Engineer: The target is a DUF342 domain-containing protein from a Candidatus Woesearchaeota archaeon: MTNPGESPGGNAGGGFGSSIGGLFSQKKSPQQQVDLELGGVVRDVTRRLKVLEERLTTDRKNIQLNQQNVLAASKKVNVEIKNTYLEINELKKELSLIKEQIAMLMTALKETASKEDVKTMEKYVDLWEPLNFVTKREVESLIRRIINEK

The starting design is an 83-residue minibinder: SPHDMSIFFFLMLLLGLLAQMIAEGASPKDITKQINILMRIVNRVKKLKKEGKKDAEIYKDPKFKELLEEFLDVSEDFDRRRS

Modelled complex:
């Protein structure tokens, strides 16, 4: 049993060739004109895809280089952090030594205090209260006077 | 006059200068240098007191003055670098 009501007119392709053939007197057939235009579009799309593929390859390469650079920078930062920790520990050792030296200095200084120094401290307490306002420059001037006196 | 001052109180003034130098952000190396000089000053004073010298005589001692000069030089060099 056949479907006689259906036009077999070359499926969509038959309509395709007939409907665009309006200028048969041209140098090219309507089908040749469509084929040339489709070939141009396909070539343009293919060219654009090749350009995109090249750009994608370049971008992947640049991403890989950037990842390597980030890892190298991270390692360098970690080395600097380690070196900073070593410097902090060395400063802690120096501080501990200075604290010990100051404690020894205070002990030695106390050994210079005599019973007379303690007994006369009341006289100098009034001087010490005003001397709480003695500036660094005034003490340095005092040192220079002592150095220069016979 | 400076010779009326107890040697003990004068050494406390020198300790005050050291404290000021620390407060002004001196390096550990500079602080150690100044502590060492001040310890030598204190030890010289102890020696002279053991010999029976009075405070006025200690102030006139040539070695004491030499050490004071060293102490002052360090303080002034620090001030020069800081300012």
């Amino acid at each position: 049993m056949t479907n006689p009501g259906e036009s077999p007119g070359g499926n969509a392709g038959g309509g395709f060739g007939s409907s665009i053939g309006g200028l048969f007197s041209q140098k090219k057939s309507p089908q040749q004109q469509v084929d040339l235009e489709l070939g141009g579009v396909v070539r343009d799309v293919t060219r654009r895809l090749k350009v995109l593929e090249e750009r994608l390859t370049t971008d992947r390469k640049n991403i890989q280089l950037n990842q390597q650079n980030v890892l190298a920078a991270s390692k360098k930062v970690n080395v600097e952090i380690k070196n900073t920790y070593l410097e902090i520990n060395e400063l802690k050792k120096e501080l501990s030594l200075i604290k010990e030296q100051i404690a020894m200095l205070m002990t030695a200084l106390k050994e210079t205090a005599s019973k007379e120094d303690v007994k006369t401290m009341e006289k100098y307490v009034d001087l010490w209260e005003p001397l709480n306002f003695v500036t660094k420059r005034e003490v340095e001037s005092l040192i220079r006077r002592i150095i220069n006196e016979k | 006059s400076p010779h009326d001052m107890s040697i003990f109180f004068f050494l406390m003034l020198l300790l005050g200068l050291l404290a000021q130098m620390i407060a002004e952000g001196a390096s550990p190396k500079d602080i150690t240098k100044q502590i060492n000089i001040l310890m030598r000053i204190v030890n010289r004073v102890k020696k002279l007191k053991k010999e029976g010298k009075k405070d006025a005589e200690i102030y006139k001692d040539p070695k004491f003055k030499e050490l004071l000069e060293e102490f002052l030089d360090v303080s002034e060099d620090f001030d020069r670098r800081r300012s």

How does it sit?

Analyst: All structures and binding effects here are computed, not measured. The binder's helix 1 lays hydrophobic side chains against target Leu109, Val139 and Ile143. Helix 2 follows the target from Glu94 to Thr112, and helix 4 meets target Glu140, Arg144 and Ile147. Each round mutates the reference, meaning the best design so far.

Engineer: Is binding lower or higher after L15R?

Analyst: Higher, as predicted by the modelling, so this becomes the reference. On helix 1, arginine keeps leucine's contact with target Met106, reaches Leu109 and hydrogen-bonds to the Trp128 backbone. Its long stem and polar tip seem to suit this spot.

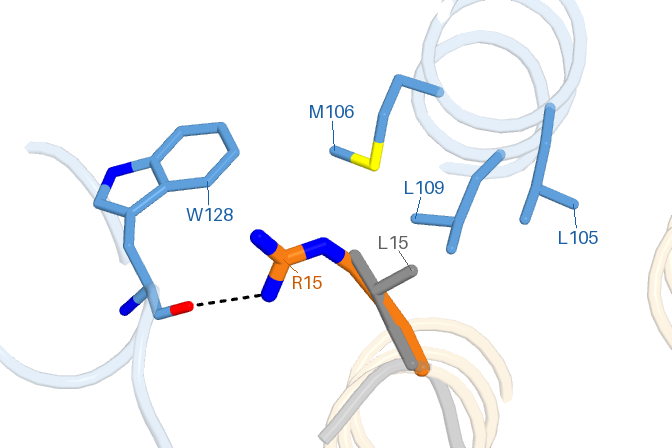
L15R (old side chain gray, new orange) with target Met106, Leu109 and Trp128 in blue. Throughout, dashed lines are the polar contacts of just the one model drawn; the description keeps to bonds found in a majority of the models.

Engineer: Is binding lost with V42L?

Analyst: Yes, predicted binding declines. This helix 2 valine rests on target Ala108 and Leu109. Leucine adds Leu105, but binder Ile35 leaves target Ile102, suggesting that extra bulk shifts the helix.

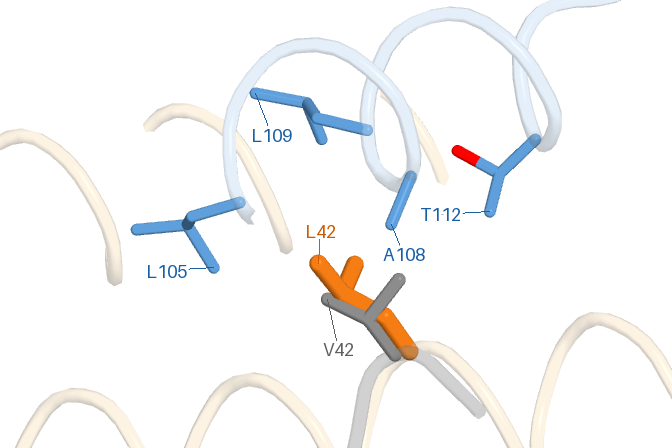
V42L beside target Leu105, Ala108 and Leu109.

Engineer: Would E76R disrupt binding?

Analyst: No, modelled binding looks undisturbed, and the reference stays. Helix 4 gives up a salt bridge to target Arg144, which apparently contributes little.

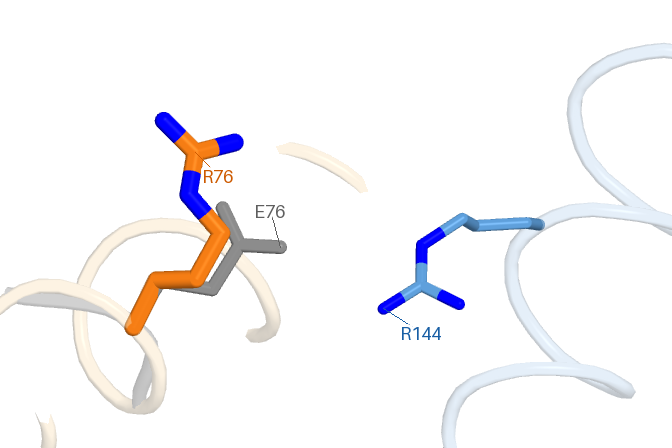
E76R with target Arg144.

Engineer: Does L68F raise, lower or preserve binding?

Analyst: It is predicted to lower it. On helix 4, leucine touches target Ile146 and Ile147; phenylalanine trades Ile146 for Ile143 and Arg144. Binder His3 also loses its hydrogen bond to target Glu149, so the ring may unsettle the wider fit.

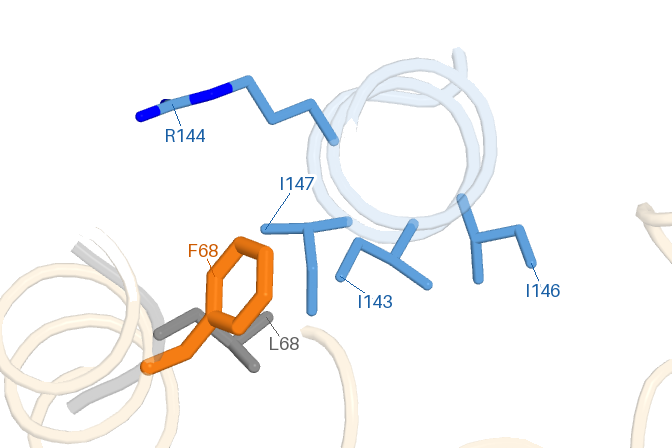
L68F among target Ile143, Arg144, Ile146 and Ile147.

Engineer: Is binding lower or higher after R15L with S75D?

Analyst: Lower, in the prediction. Binder position 15 loses target Leu109 and the Trp128 hydrogen bond. On helix 4, aspartate replaces serine's hydrogen bond to target Glu140 with a nearby like charge. Either could hurt.

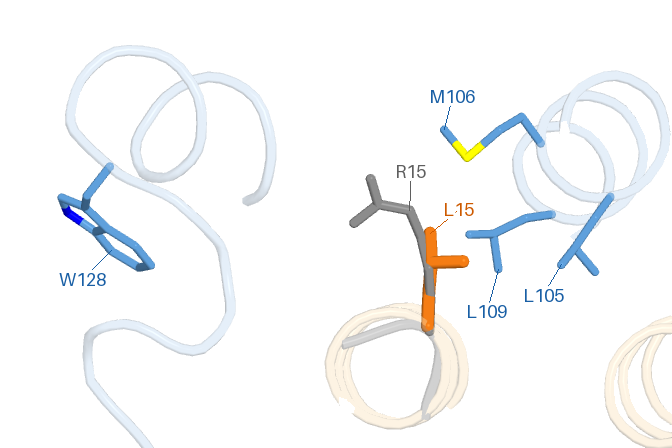
R15L with target Met106, Leu109 and Trp128.

Engineer: Is binding lost with M12W and M39W?

Analyst: Yes, computed binding falls sharply. On helix 1, Trp12 trades target Leu109 and Trp128 for Met121, Glu129 and Pro130, and its binder neighbours lose contacts. On helix 2, Trp39 keeps target Met104, Leu105 and Ala108. Crowding is plausible, but neither mutation is isolated.

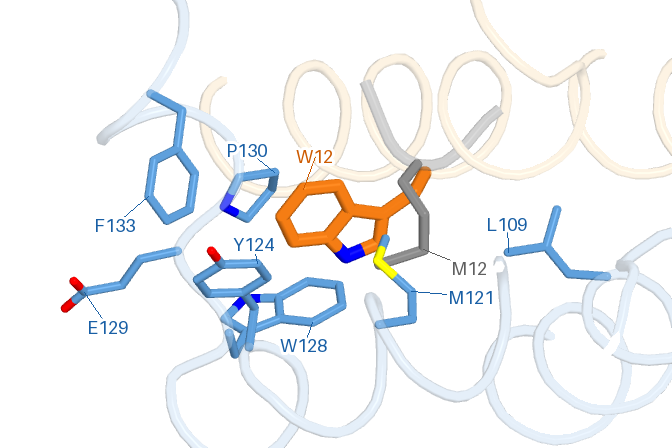
M12W among target Leu109, Met121, Trp128, Glu129 and Pro130.

Engineer: Would L11R disrupt binding?

Analyst: Yes, severe disruption is predicted. This helix 1 leucine lies against target Leu109 and Thr112. The arginine variant cannot be placed reliably, so a penalty for burying charge is only an inference.

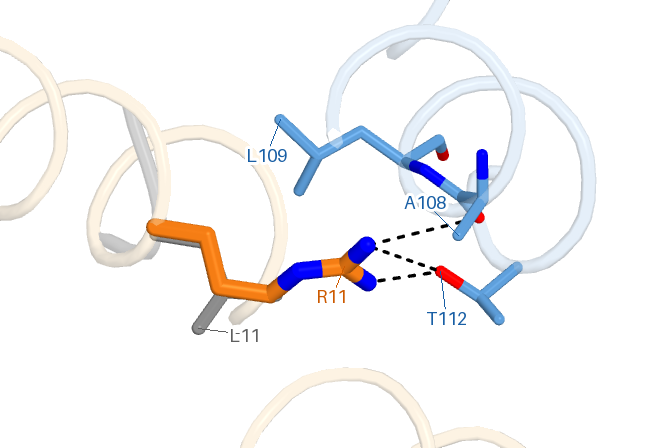
L11R near target Ala108, Leu109 and Thr112.

Engineer: Does K49R raise, lower or preserve binding?

Analyst: It preserves predicted binding, leaving the reference unchanged. Both long, basic side chains can hydrogen-bond from helix 2 to the target's Thr112 backbone.

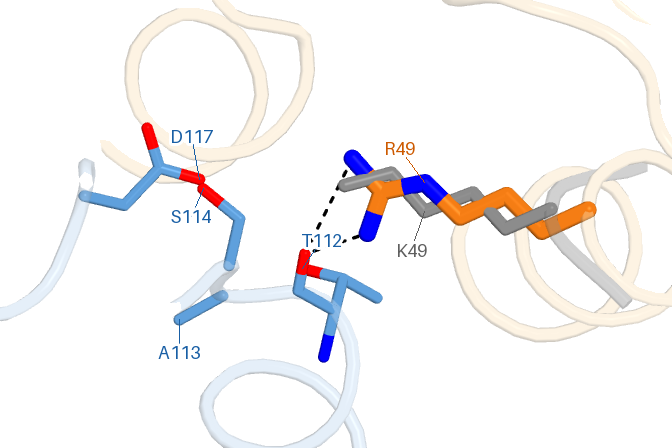
K49R beside target Thr112 and Ala113.

Engineer: Is binding lower or higher after F8Y?

Analyst: Lower, as modelled. Either ring on helix 1 touches target Leu109, Ala113, Asp117 and Met121. However, binder Phe9, Met12 and Gln20 lose target Leu127, Trp128 and Leu131, respectively. Accommodating the hydroxyl may disturb nearby packing.

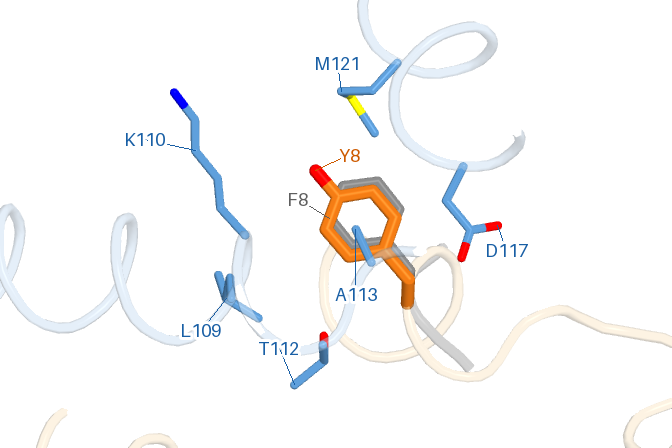
F8Y among target Leu109, Ala113, Asp117 and Met121.

Engineer: Is binding lost with F10Y and G16L?

Analyst: Yes, a decline is predicted. On helix 1, Tyr10 keeps target Ile146 but loses Leu142 and Ile143, while Leu16 meets target Leu131, which glycine only grazes. The hydroxyl may suit that oily patch poorly, though the mutations' effects cannot be separated.

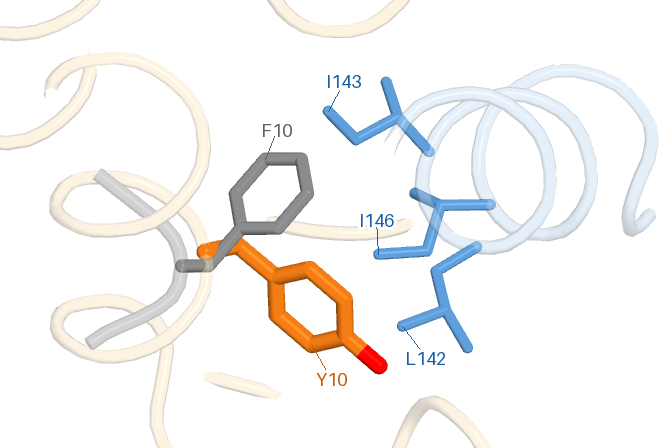
F10Y with target Leu142, Ile143 and Ile146.

Engineer: Would V42R disrupt binding?

Analyst: Yes, predicted binding drops steeply, and no dependable arrangement emerges. Given that leucine also does worse, valine's place against target Ala108 and Leu109 probably has little spare room, with charge a further burden.

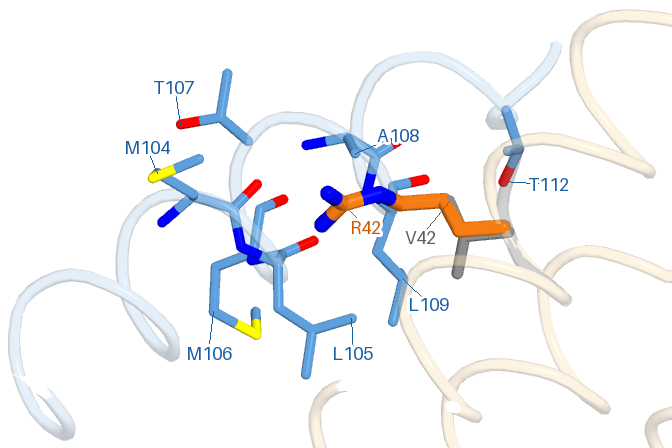
V42R, overlaid on the reference's pose, near target Leu105, Ala108 and Leu109.

Engineer: Does L17F raise, lower or preserve binding?

Analyst: It lowers computed binding. This helix 1 position keeps target Lys136 and Val139 and adds Glu140, but binder Ser75 loses its hydrogen bond to that glutamate, and binder Arg15 leaves target Leu109. The ring may cost more than it adds.

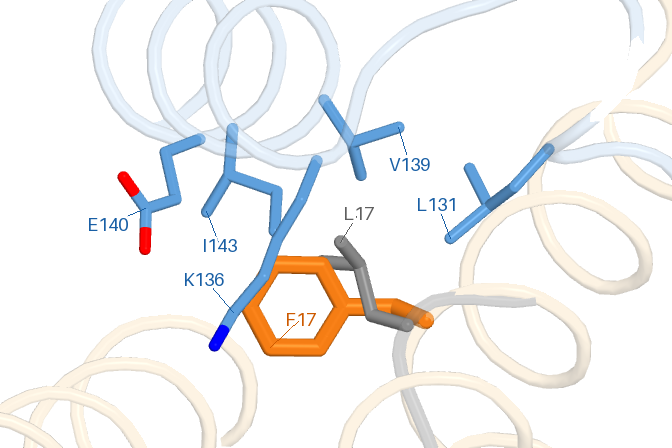
L17F beside target Lys136, Val139 and Glu140.

Engineer: Is binding lower or higher after M12L with A19R?

Analyst: Higher, by prediction, and both helix 1 mutations enter the reference. Leu12 retains target Leu109 and Trp128 and adds Met121. Arg19 forms a salt bridge with target Glu129, where alanine has no lasting contact. Packing, charge pairing or both could be responsible.

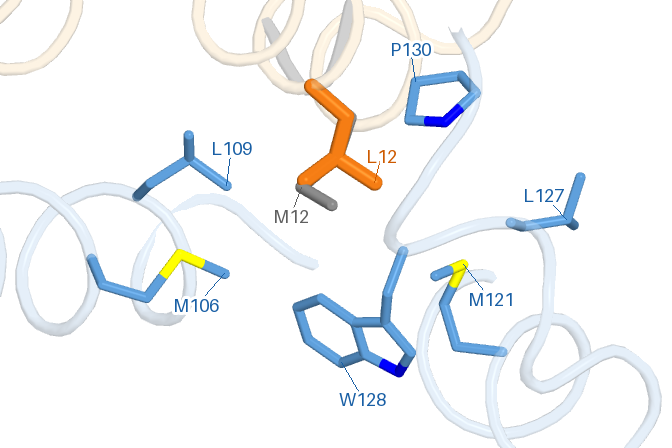
M12L among target Leu109, Met121 and Trp128.

Engineer: Is binding lost with E69D?

Analyst: No, it's preserved in the prediction, and the reference keeps glutamate. The shorter aspartate on helix 4 only brushes target Ile147, suggesting that glutamate's packing there matters little.

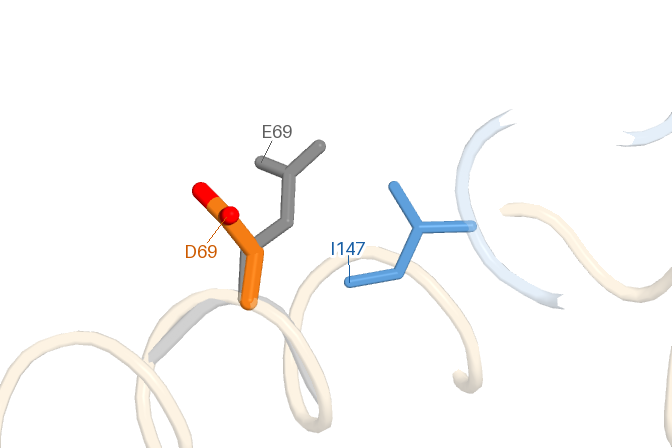
E69D with target Ile147.

Engineer: Would L13M disrupt binding?

Analyst: No, it enhances predicted binding and joins the reference. Both side chains reach from helix 1 to target Pro130 and Val139, but binder Leu12 now touches Pro130 too. Flexible, unbranched methionine may let the surfaces settle together.

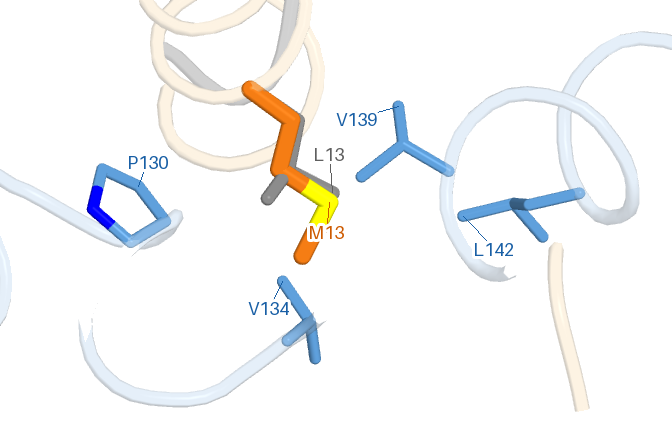
L13M beside target Pro130 and Val139.

Engineer: Does M13L with R15L raise, lower or preserve binding?

Analyst: It greatly lowers modelled binding. Binder position 13 trades target Pro130 for Val134, and position 15 trades target Leu109 for Trp128, which binder Phe8 and Leu12 no longer touch. Both reversals may contribute. Arg15 already lacks its backbone hydrogen bond in this reference, so that bond cannot explain the drop.

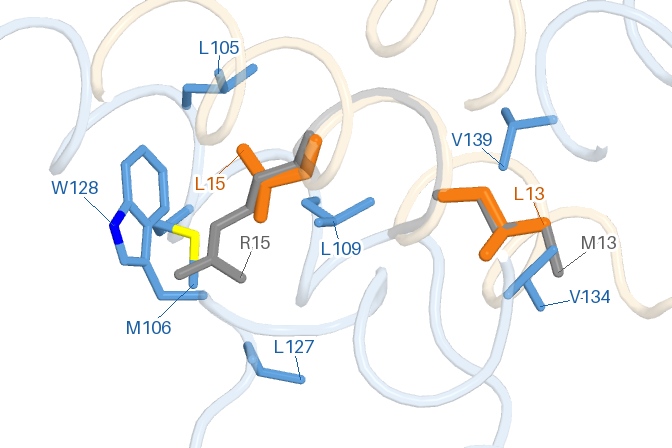
R15L and M13L with target Met106, Leu109, Trp128, Val134 and Val139.

Engineer: Is binding lower or higher after L68I?

Analyst: Far lower, in the prediction. Isoleucine on helix 4 keeps target Ile147 but loses Ile146, and binder Lys46 loses packing against target Glu111. Branching nearer the backbone may fit poorly, though these contacts hardly explain so large an effect.

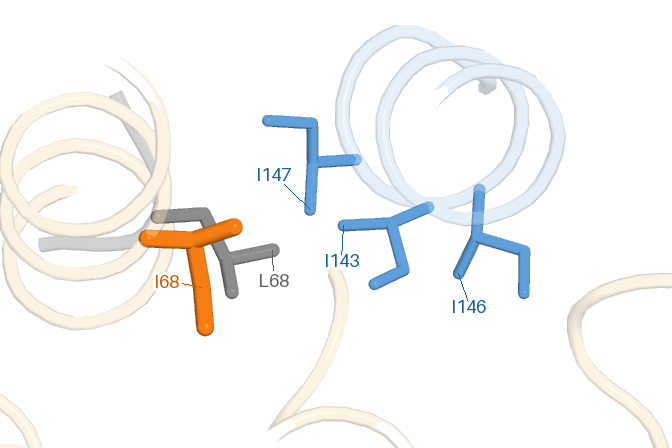
L68I near target Ile143, Ile146 and Ile147.

Engineer: Is binding lost with L14Q?

Analyst: No, predicted binding is about the same, and the reference stands. Leucine on helix 1 rests against target Ile143, while glutamine only skims it. Binder Leu68 picks up that contact, perhaps compensating.

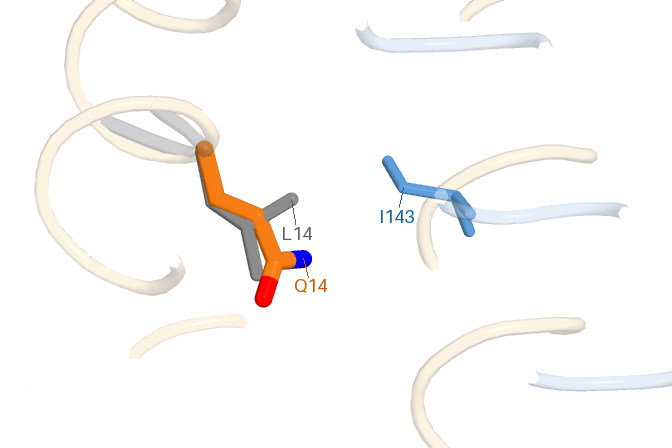
L14Q with target Ile143.

Engineer: Which design comes out best overall?

Analyst: The one carrying M12L, L13M, L15R and A19R, predicted to bind far better than the start, with a confidently modelled interface: SPHDMSIFFFLLMLRGLLRQMIAEGASPKDITKQINILMRIVNRVKKLKKEGKKDAEIYKDPKFKELLEEFLDVSEDFDRRRS

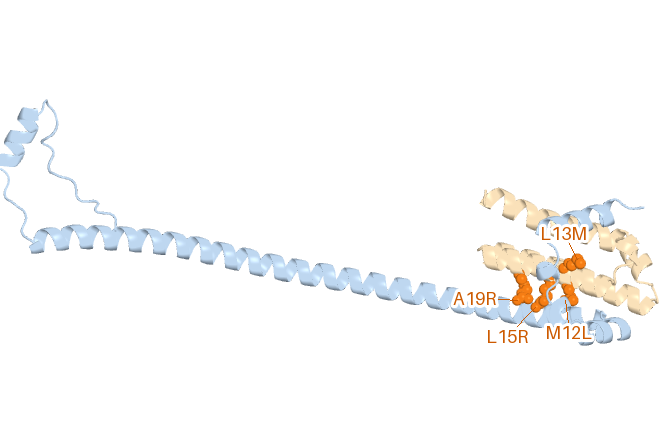
The final complex, with the target pale blue, the binder pale orange and the mutated side chains as orange spheres.

Engineer: What does this target want from a binder?

Analyst: The predictions favor a hydrophobic helix 1, with binder Phe8, Leu11 and Leu12 around target Leu109, Met13 against target Pro130 and Val139, and Phe10 against target Leu142, Ile143 and Ile146. They also favor arginine at binder position 15, lying along target Met106 and Leu109, and at 19, paired with target Glu129. The evidence for positions 10, 12 and 19 comes only from paired mutations.

On the other helices, shape appears decisive: compact Val42 suits target Ala108 and Leu109, and Leu68 suits target Ile146 and Ile147 better than isoleucine or phenylalanine does. Binder positions 14, 49, 69 and 76 tolerate the substitutions tried. The predictions argue against arginine at 11 or 42, leucine at 42, tyrosine at 8 and phenylalanine at 17. A larger side chain that gains a contact of its own can still cost others across the interface.